Mutations in an antibody Fv directed at TdcF

A proline that follows two valines in a loop marks the site studied here on the reactive intermediate deaminase TdcF. Around it lie further loops and several charged side chains. The binder is an antibody Fv with heavy and light variable domains. All structures and outcomes described here are computed predictions, and none has been verified by measurement.

Target sequence: MAQVIPVDLPDLGQPFSWATRAAGMTFTAQGPVRGDGTIETGSIEAQARLTFENLRRTLAAGGLRLHDVAQVLIYLTEDEDMRAVDRVYRTFFDAPYPNRSTVVVKALVVPGMRIEIVAYAAACDAPARATTNSPI

Starting design: VH: QVQLVQSGAEVKKPGSSVKVSCKASGGDFSYHIISWVRQAPGQGLEWMGGIFSFFVTTNYAQKFQGRVTITADESTSTAYMELSSLRSEDTAVYYCARTTRKPSSGLALDIWGQGTMVTVSS VL: DIQMTQSPSTLSASVGDRVTITCRASQSIERYVAWYQQKPGKAPKLLIYKSKYLESGVPSRFSGSGSGTEFTLTISSLQPDDFATYYCQQALSYPLTFGGGTKVEIK

A model of the two together, with the target as the first chain:
Amino acid sequence: MAQVIPVDLPDLGQPFSWATRAAGMTFTAQGPVRGDGTIETGSIEAQARLTFENLRRTLAAGGLRLHDVAQVLIYLTEDEDMRAVDRVYRTFFDAPYPNRSTVVVKALVVPGMRIEIVAYAAACDAPARATTNSPI
Amino acid sequence: QVQLVQSGAEVKKPGSSVKVSCKASGGDFSYHIISWVRQAPGQGLEWMGGIFSFFVTTNYAQKFQGRVTITADESTSTAYMELSSLRSEDTAVYYCARTTRKPSSGLALDIWGQGTMVTVSS
Amino acid sequence: DIQMTQSPSTLSASVGDRVTITCRASQSIERYVAWYQQKPGKAPKLLIYKSKYLESGVPSRFSGSGSGTEFTLTISSLQPDDFATYYCQQALSYPLTFGGGTKVEIK
Repeated sequence: MAQVIPVDLPDLGQPFSWATRAAGMTFTAQGPVRGDGTIETGSIEAQARLTFENLRRTLAAGGLRLHDVAQVLIYLTEDEDMRAVDRVYRTFFDAPYPNRSTVVVKALVVPGMRIEIVAYAAACDAPARATTNSPI
Repeated sequence: QVQLVQSGAEVKKPGSSVKVSCKASGGDFSYHIISWVRQAPGQGLEWMGGIFSFFVTTNYAQKFQGRVTITADESTSTAYMELSSLRSEDTAVYYCARTTRKPSSGLALDIWGQGTMVTVSS
Repeated sequence: DIQMTQSPSTLSASVGDRVTITCRASQSIERYVAWYQQKPGKAPKLLIYKSKYLESGVPSRFSGSGSGTEFTLTISSLQPDDFATYYCQQALSYPLTFGGGTKVEIK
């Protein structure tokens, strides 16, 4: 059963949690949401920066850091934004990089939003976890 | 066809409040931002704020922060703009308008209401 | 806030003239400019979004161009129906801001 991780991000009034934990993994989706619930709709650099900062804050609420991210899925509305997003991404992640997939979609739910991400993170496992399902 | 129909003209005294309605028909109300834009007589267009009712999130122009409240009722597909502490400078036509969802269009406003004249006089 | 400076404020022209209206943003808005037409007593009408794309039902004599900070709206051959006030708007970010308008009048 997935556990909800409490995160200091606003309640947007929709049926989702900012982060959940199950089977040693943390699941989160992030966008350029400000602390007051409004959306950063400016440049793609500004949107991406806020999105990855929200990821950092969400992971920290669950006791994790950005280098604990195993995979990032990046959804863009403009193929022209890929280079700028990559420049911002490199200010948040260092080698060895997580797995990553980037796609361009027709639209995101919020008008003016140009990026959304899904991230999966895991704490560095002790080798003993390979023989049991119990966290230690 | 998508239409935005606004409430009728109002005459108000300084210091009072006004609440203008904007009813949407023919579309997905909650998937558009409804913005409020005003135009004083003989003047240009001034954005006041907007609401995205899907997340119930609002943005306000700093000039109006604290005096304007924008709300929405999804069950009636109606947005509301309430402006308090009215002054004579608030005499204007108030428009509602929705953000287009055409790909890569940003925050362009594709459908406008007919406008509501608000006159503030002693 | 991104200021939009529109010129000229008033333009006198005859039917058939080529009309060009200019808009300048105080910082880059990429291609996120919209253009509106407003006739007296009426709401604004969207003509162009993302600098160059015509809204459905807008005549092909209207065209737009520009990116970054400089943008133009062109009417290739002015028609009687085109005498109106035109506004640019930056559509990149909040707060949304408009140019001061260009009134196109009969010469």

Numbering runs sequentially along each chain and follows no antibody convention. Binder residues are marked heavy or light, and all others belong to the target. Each variant is made from, and compared with, the working design, meaning the best design so far.

The first variant has tryptophan in place of heavy Arg101, a CDR-H3 residue that hydrogen bonds to the backbone of target Leu108 and Val109. It is probably a far worse binder. The complex cannot be modelled reliably, so the new contacts are unknown. A rigid indole is plausibly unable to reach backbone oxygens as the flexible arginine does.

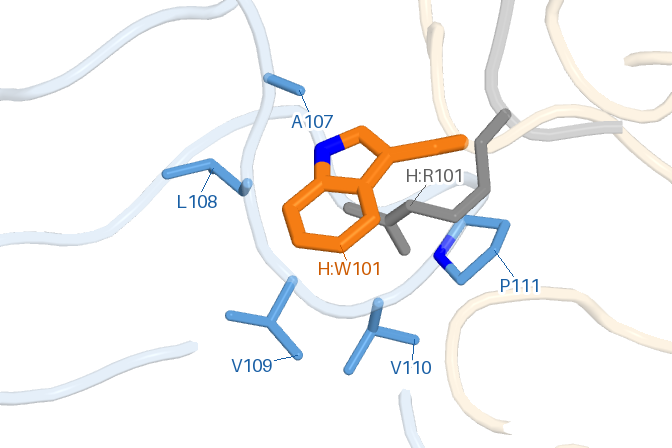
Tryptophan (orange) in place of heavy Arg101 (gray), with target Ala107 to Pro111 in blue. Each close-up shows one of several predicted models, with close polar atoms joined by dashes; the text counts only contacts that most of the models share.

The next variant combines tyrosine in place of heavy Phe52, which rests on Val109, Val110 and Pro111 from CDR-H2, with asparagine in place of light Leu92, which meets Gly42 from CDR-L3. The pair is predicted to disfavor binding to the target. No dependable arrangement of the complex emerges. An added hydroxyl may suit the nonpolar loop poorly, but the two mutations cannot be judged separately.

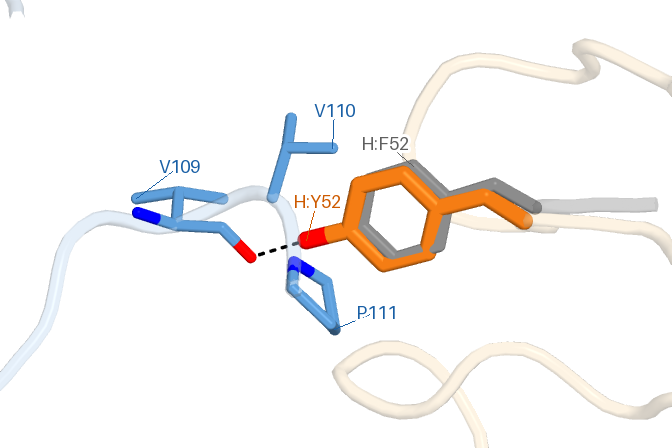
Tyrosine in place of heavy Phe52, with target Val109, Val110 and Pro111.

Tyrosine in place of heavy Arg101 again changes the side chain that bonds to the backbone of Leu108 and Val109. The computed consequence for complex formation is a large loss. The binder's placement is uncertain, as with tryptophan, and the two results suggest that an aromatic ring cannot stand in for arginine's hydrogen bond donors.

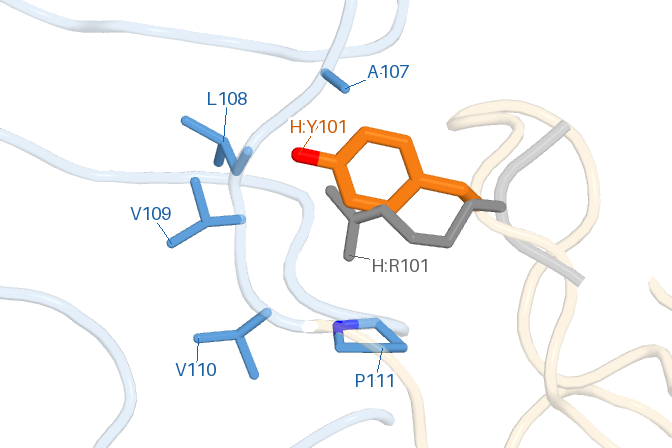
Tyrosine in place of heavy Arg101, with target Ala107 to Pro111.

Introduce tyrosine in place of heavy Thr99, which lies against Pro111 from CDR-H3, and the prediction is a decline in binding. The tyrosine still meets Pro111, and contacts appear elsewhere, including heavy Leu107 against Gly112 and a hydrogen bond from the backbone of light Tyr94 to Thr41. These contacts do not explain the decline.

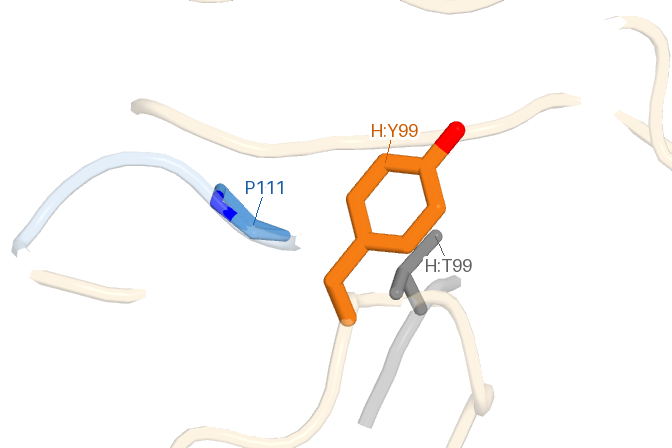
Tyrosine in place of heavy Thr99, with target Pro111.

Another variant has leucine in place of heavy Phe55, which covers Leu12, Gln14 and Val110 from CDR-H2, and proline in place of heavy Ser104, which hydrogen bonds to Glu78 from CDR-H3. It is expected to be a worse binder. The leucine reaches only Gln14, and the proline merely grazes Glu78. Either loss could contribute.

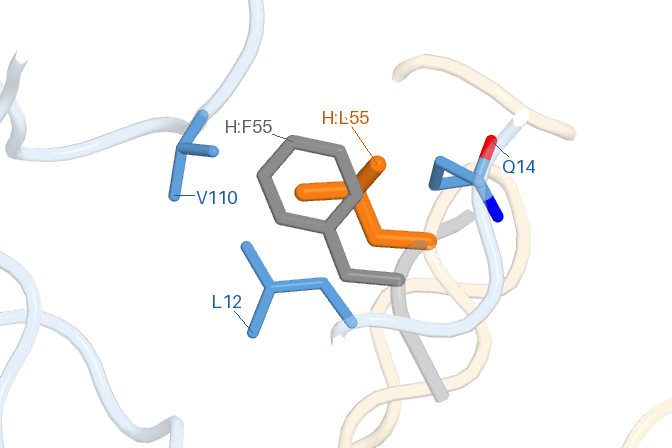
Leucine in place of heavy Phe55, with target Leu12, Gln14 and Val110.

Asparagine in place of light Ser93 alters a CDR-L3 residue that only brushes Thr41 and Gly42. This mutation is predicted to favor binding, and it enters the working design. The asparagine hydrogen bonds to Thr41 and settles against Gly42, so its longer polar side chain probably spans a gap that serine leaves open.

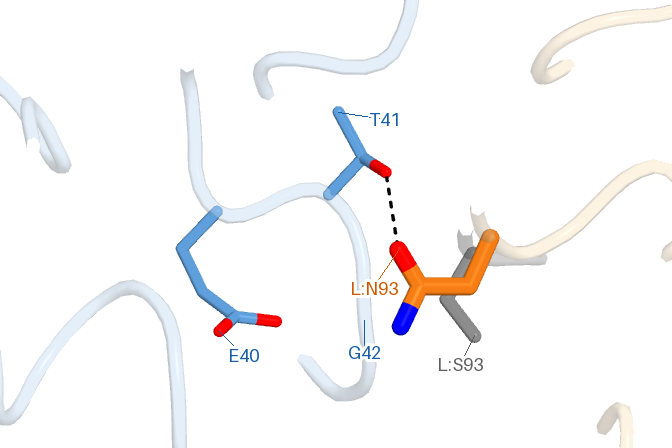
Asparagine in place of light Ser93, with target Glu40, Thr41 and Gly42.

In CDR-H1, leucine goes in place of heavy Ile33, which sits against Pro111. The modelled consequence for complex formation is a loss. Leucine scarcely reaches the proline. The two side chains are equal in size, so the position of the branch likely decides the fit.

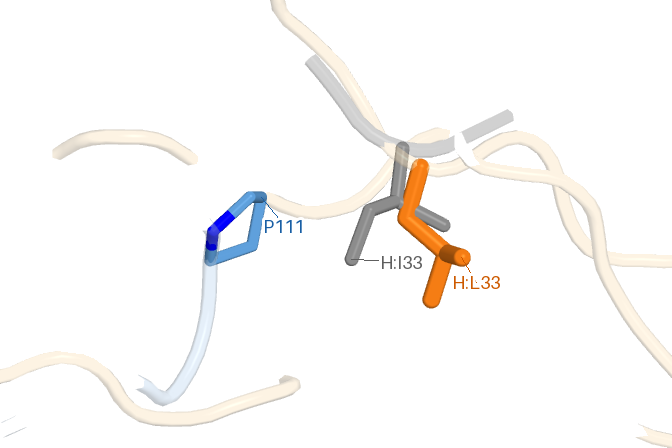
Leucine in place of heavy Ile33, with target Pro111.

In the working design, heavy Ser104 hydrogen bonds to Glu78 and to the backbone of Thr77. Introduce proline in its place, this time alone, and predicted binding declines. Proline makes little contact with Glu78, while heavy Pro103 gains contact with Lys106 and light Glu30 comes near the like charge of Glu45. The likely cost is the missing hydroxyl, since proline cannot donate a hydrogen bond.

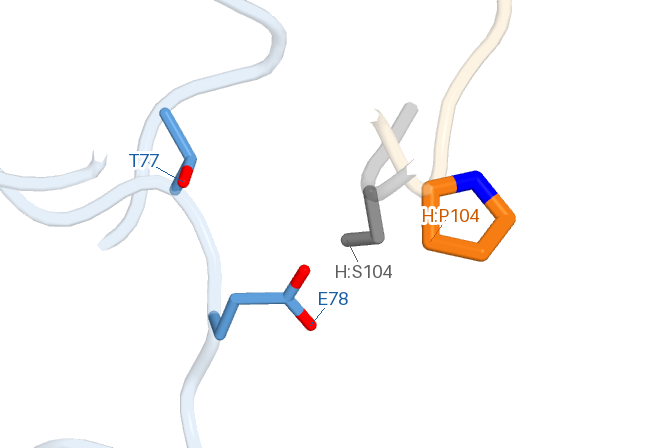
Proline in place of heavy Ser104, with target Thr77 and Glu78.

The next variant has asparagine in place of heavy Phe54 in CDR-H2 and valine in place of light Glu30 in CDR-L1. The phenylalanine lies against Gln14 and Val109 and bonds to Gln14 through its own backbone. The glutamate forms a salt bridge with Arg114, although it is also near the negative Asp81. The result is probably a far worse binder. No reliable complex is available to inspect. Removal of the salt bridge is a plausible cause, but neither mutation is isolated.

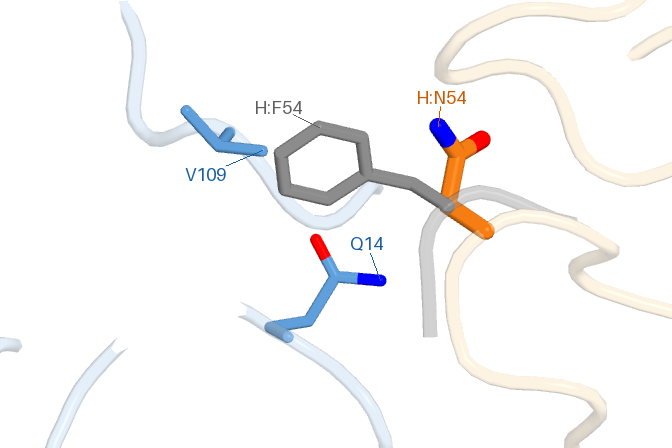
Asparagine in place of heavy Phe54, with target Gln14 and Val109.

Phenylalanine in place of light Leu92 enlarges the residue resting on Gly42. It is predicted to favor binding and joins light Asn93 in the working design. The new residue contacts both Gly42 and Ser43, and its backbone hydrogen bonds to that of Gly42. A flat ring may fit well over the main chain that a glycine leaves exposed.

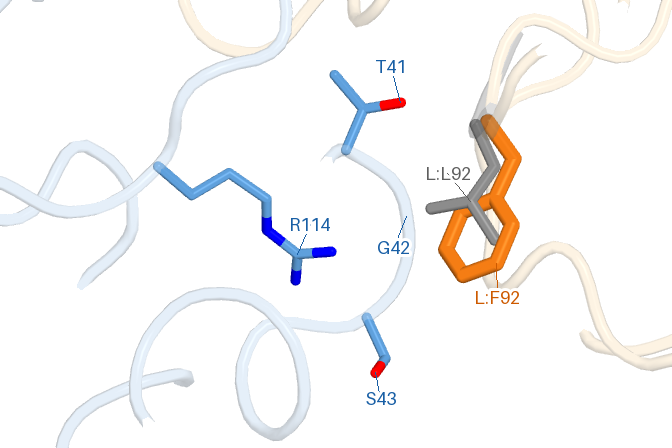
Phenylalanine in place of light Leu92, with target Thr41, Gly42, Ser43 and Arg114.

Leucine in place of heavy Thr57 changes a CDR-H2 residue that touches Gly37. It makes essentially no difference to computed complex formation and is not kept. Leucine reaches Leu12, Val33, Gly37, Ile39 and Val110, and its neighbors gain contacts, but light Phe92 loses its backbone bond to Gly42. The gains and the loss may offset each other.

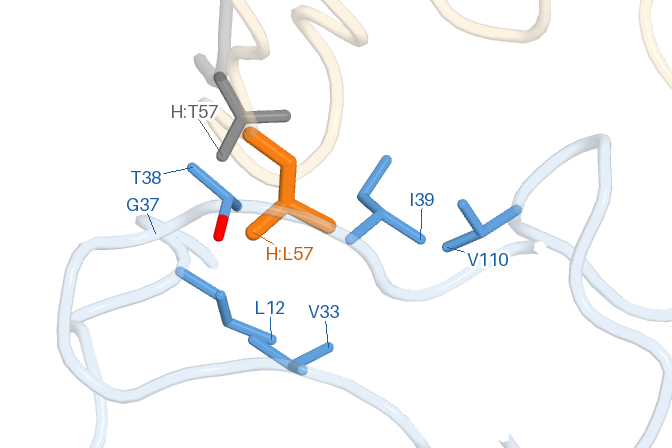
Leucine in place of heavy Thr57, with target Leu12, Val33, Gly37, Ile39 and Val110.

Asparagine in place of heavy Phe54, the ring against Gln14 and Val109, now comes with histidine in place of light Lys50, which forms a salt bridge with Glu78 from CDR-L2. Introduce the two and predicted binding improves, so both enter the working design. The asparagine keeps the backbone bond to Gln14, while the histidine hardly meets Glu78. Heavy Tyr31 now lies on Val109 and light Tyr32 hydrogen bonds to Arg114, though heavy Ser104 loses its bond to Thr77. The new tyrosine contacts may account for the gain, which cannot be assigned to either mutation. That heavy Asn54 is tolerated here casts suspicion on light Val30 in the earlier pair, although the backgrounds differ.

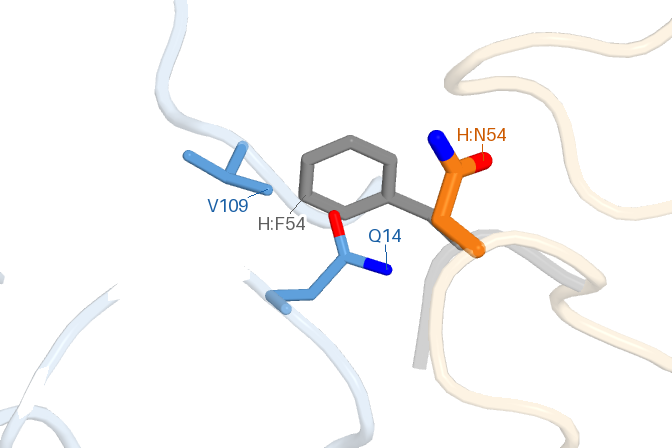
Asparagine in place of heavy Phe54, with target Gln14 and Val109.

Leucine alone goes in place of heavy Phe55, which now spans Leu12, Gln14, Val109 and Val110. This variant is expected to be a worse binder. Leucine retains Leu12 and Gln14 but loses the valines. As in the earlier paired variant, it appears too small to bridge the two target loops.

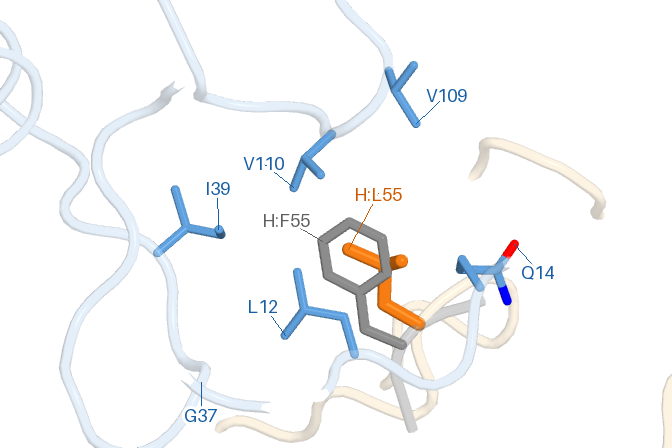
Leucine in place of heavy Phe55, with target Leu12, Gln14, Val109 and Val110.

Lysine in place of heavy Thr57, the residue touching Gly37, has a roughly neutral influence on predicted binding and is not kept. The lysine preserves that contact and adds a hydrogen bond to the backbone of Asp36. The bond may only just repay the cost of ordering a long side chain.

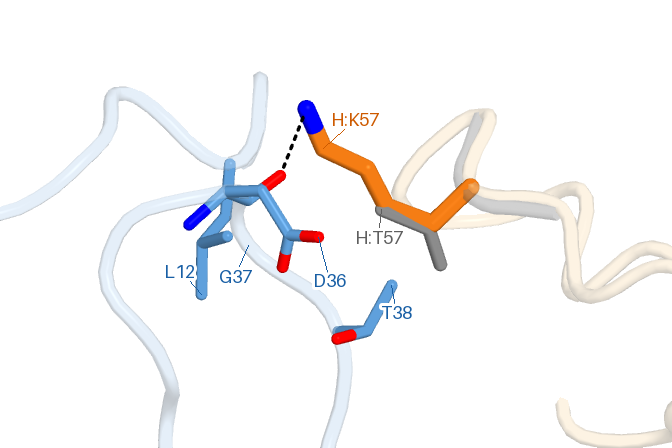
Lysine in place of heavy Thr57, with target Leu12, Asp36, Gly37 and Thr38.

The best design overall carries heavy Asn54 and light His50, Phe92 and Asn93. It is predicted to bind far better than the starting design, and its interface is modelled with confidence.

Final design: VH: QVQLVQSGAEVKKPGSSVKVSCKASGGDFSYHIISWVRQAPGQGLEWMGGIFSNFVTTNYAQKFQGRVTITADESTSTAYMELSSLRSEDTAVYYCARTTRKPSSGLALDIWGQGTMVTVSS VL: DIQMTQSPSTLSASVGDRVTITCRASQSIERYVAWYQQKPGKAPKLLIYHSKYLESGVPSRFSGSGSGTEFTLTISSLQPDDFATYYCQQAFNYPLTFGGGTKVEIK

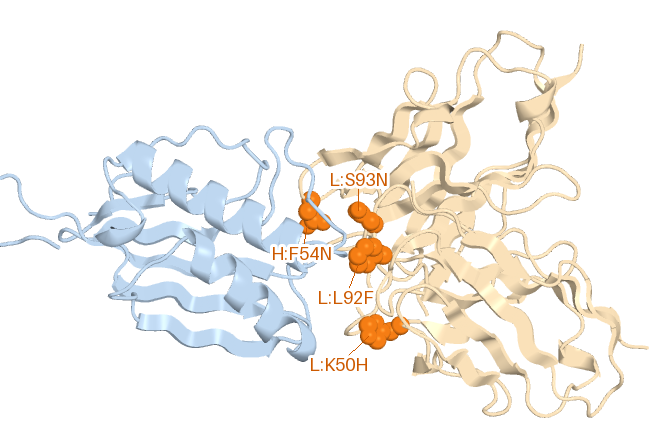
The final complex, with the target pale blue, the binder pale orange and the side chains that differ from the start as orange spheres.

The predictions favor a binder that surrounds the target loop from Leu108 to Pro111. Arginine at heavy 101 bonds to its backbone, while isoleucine at heavy 33, phenylalanine at heavy 52 and threonine at heavy 99 fit around the proline. Phenylalanine at heavy 55 links the valines to Leu12 and Gln14. On the polar side, the favored design has serine at heavy 104 bonding to Glu78, with light Glu30 and Tyr32 engaging Arg114. Along Thr41 to Ser43, the predictions prefer an aromatic ring at light 92 and an amide at light 93. Heavy 54 can do without a ring, at least alongside light His50, and heavy 57 accepts leucine or lysine without benefit.

The predictions argue against aromatic residues at heavy 101, tyrosine at heavy 99, leucine at heavy 33 or 55, and proline at heavy 104. Heavy Tyr52, light Asn92 and light Val30 are suspect too, although each appears only in a paired variant.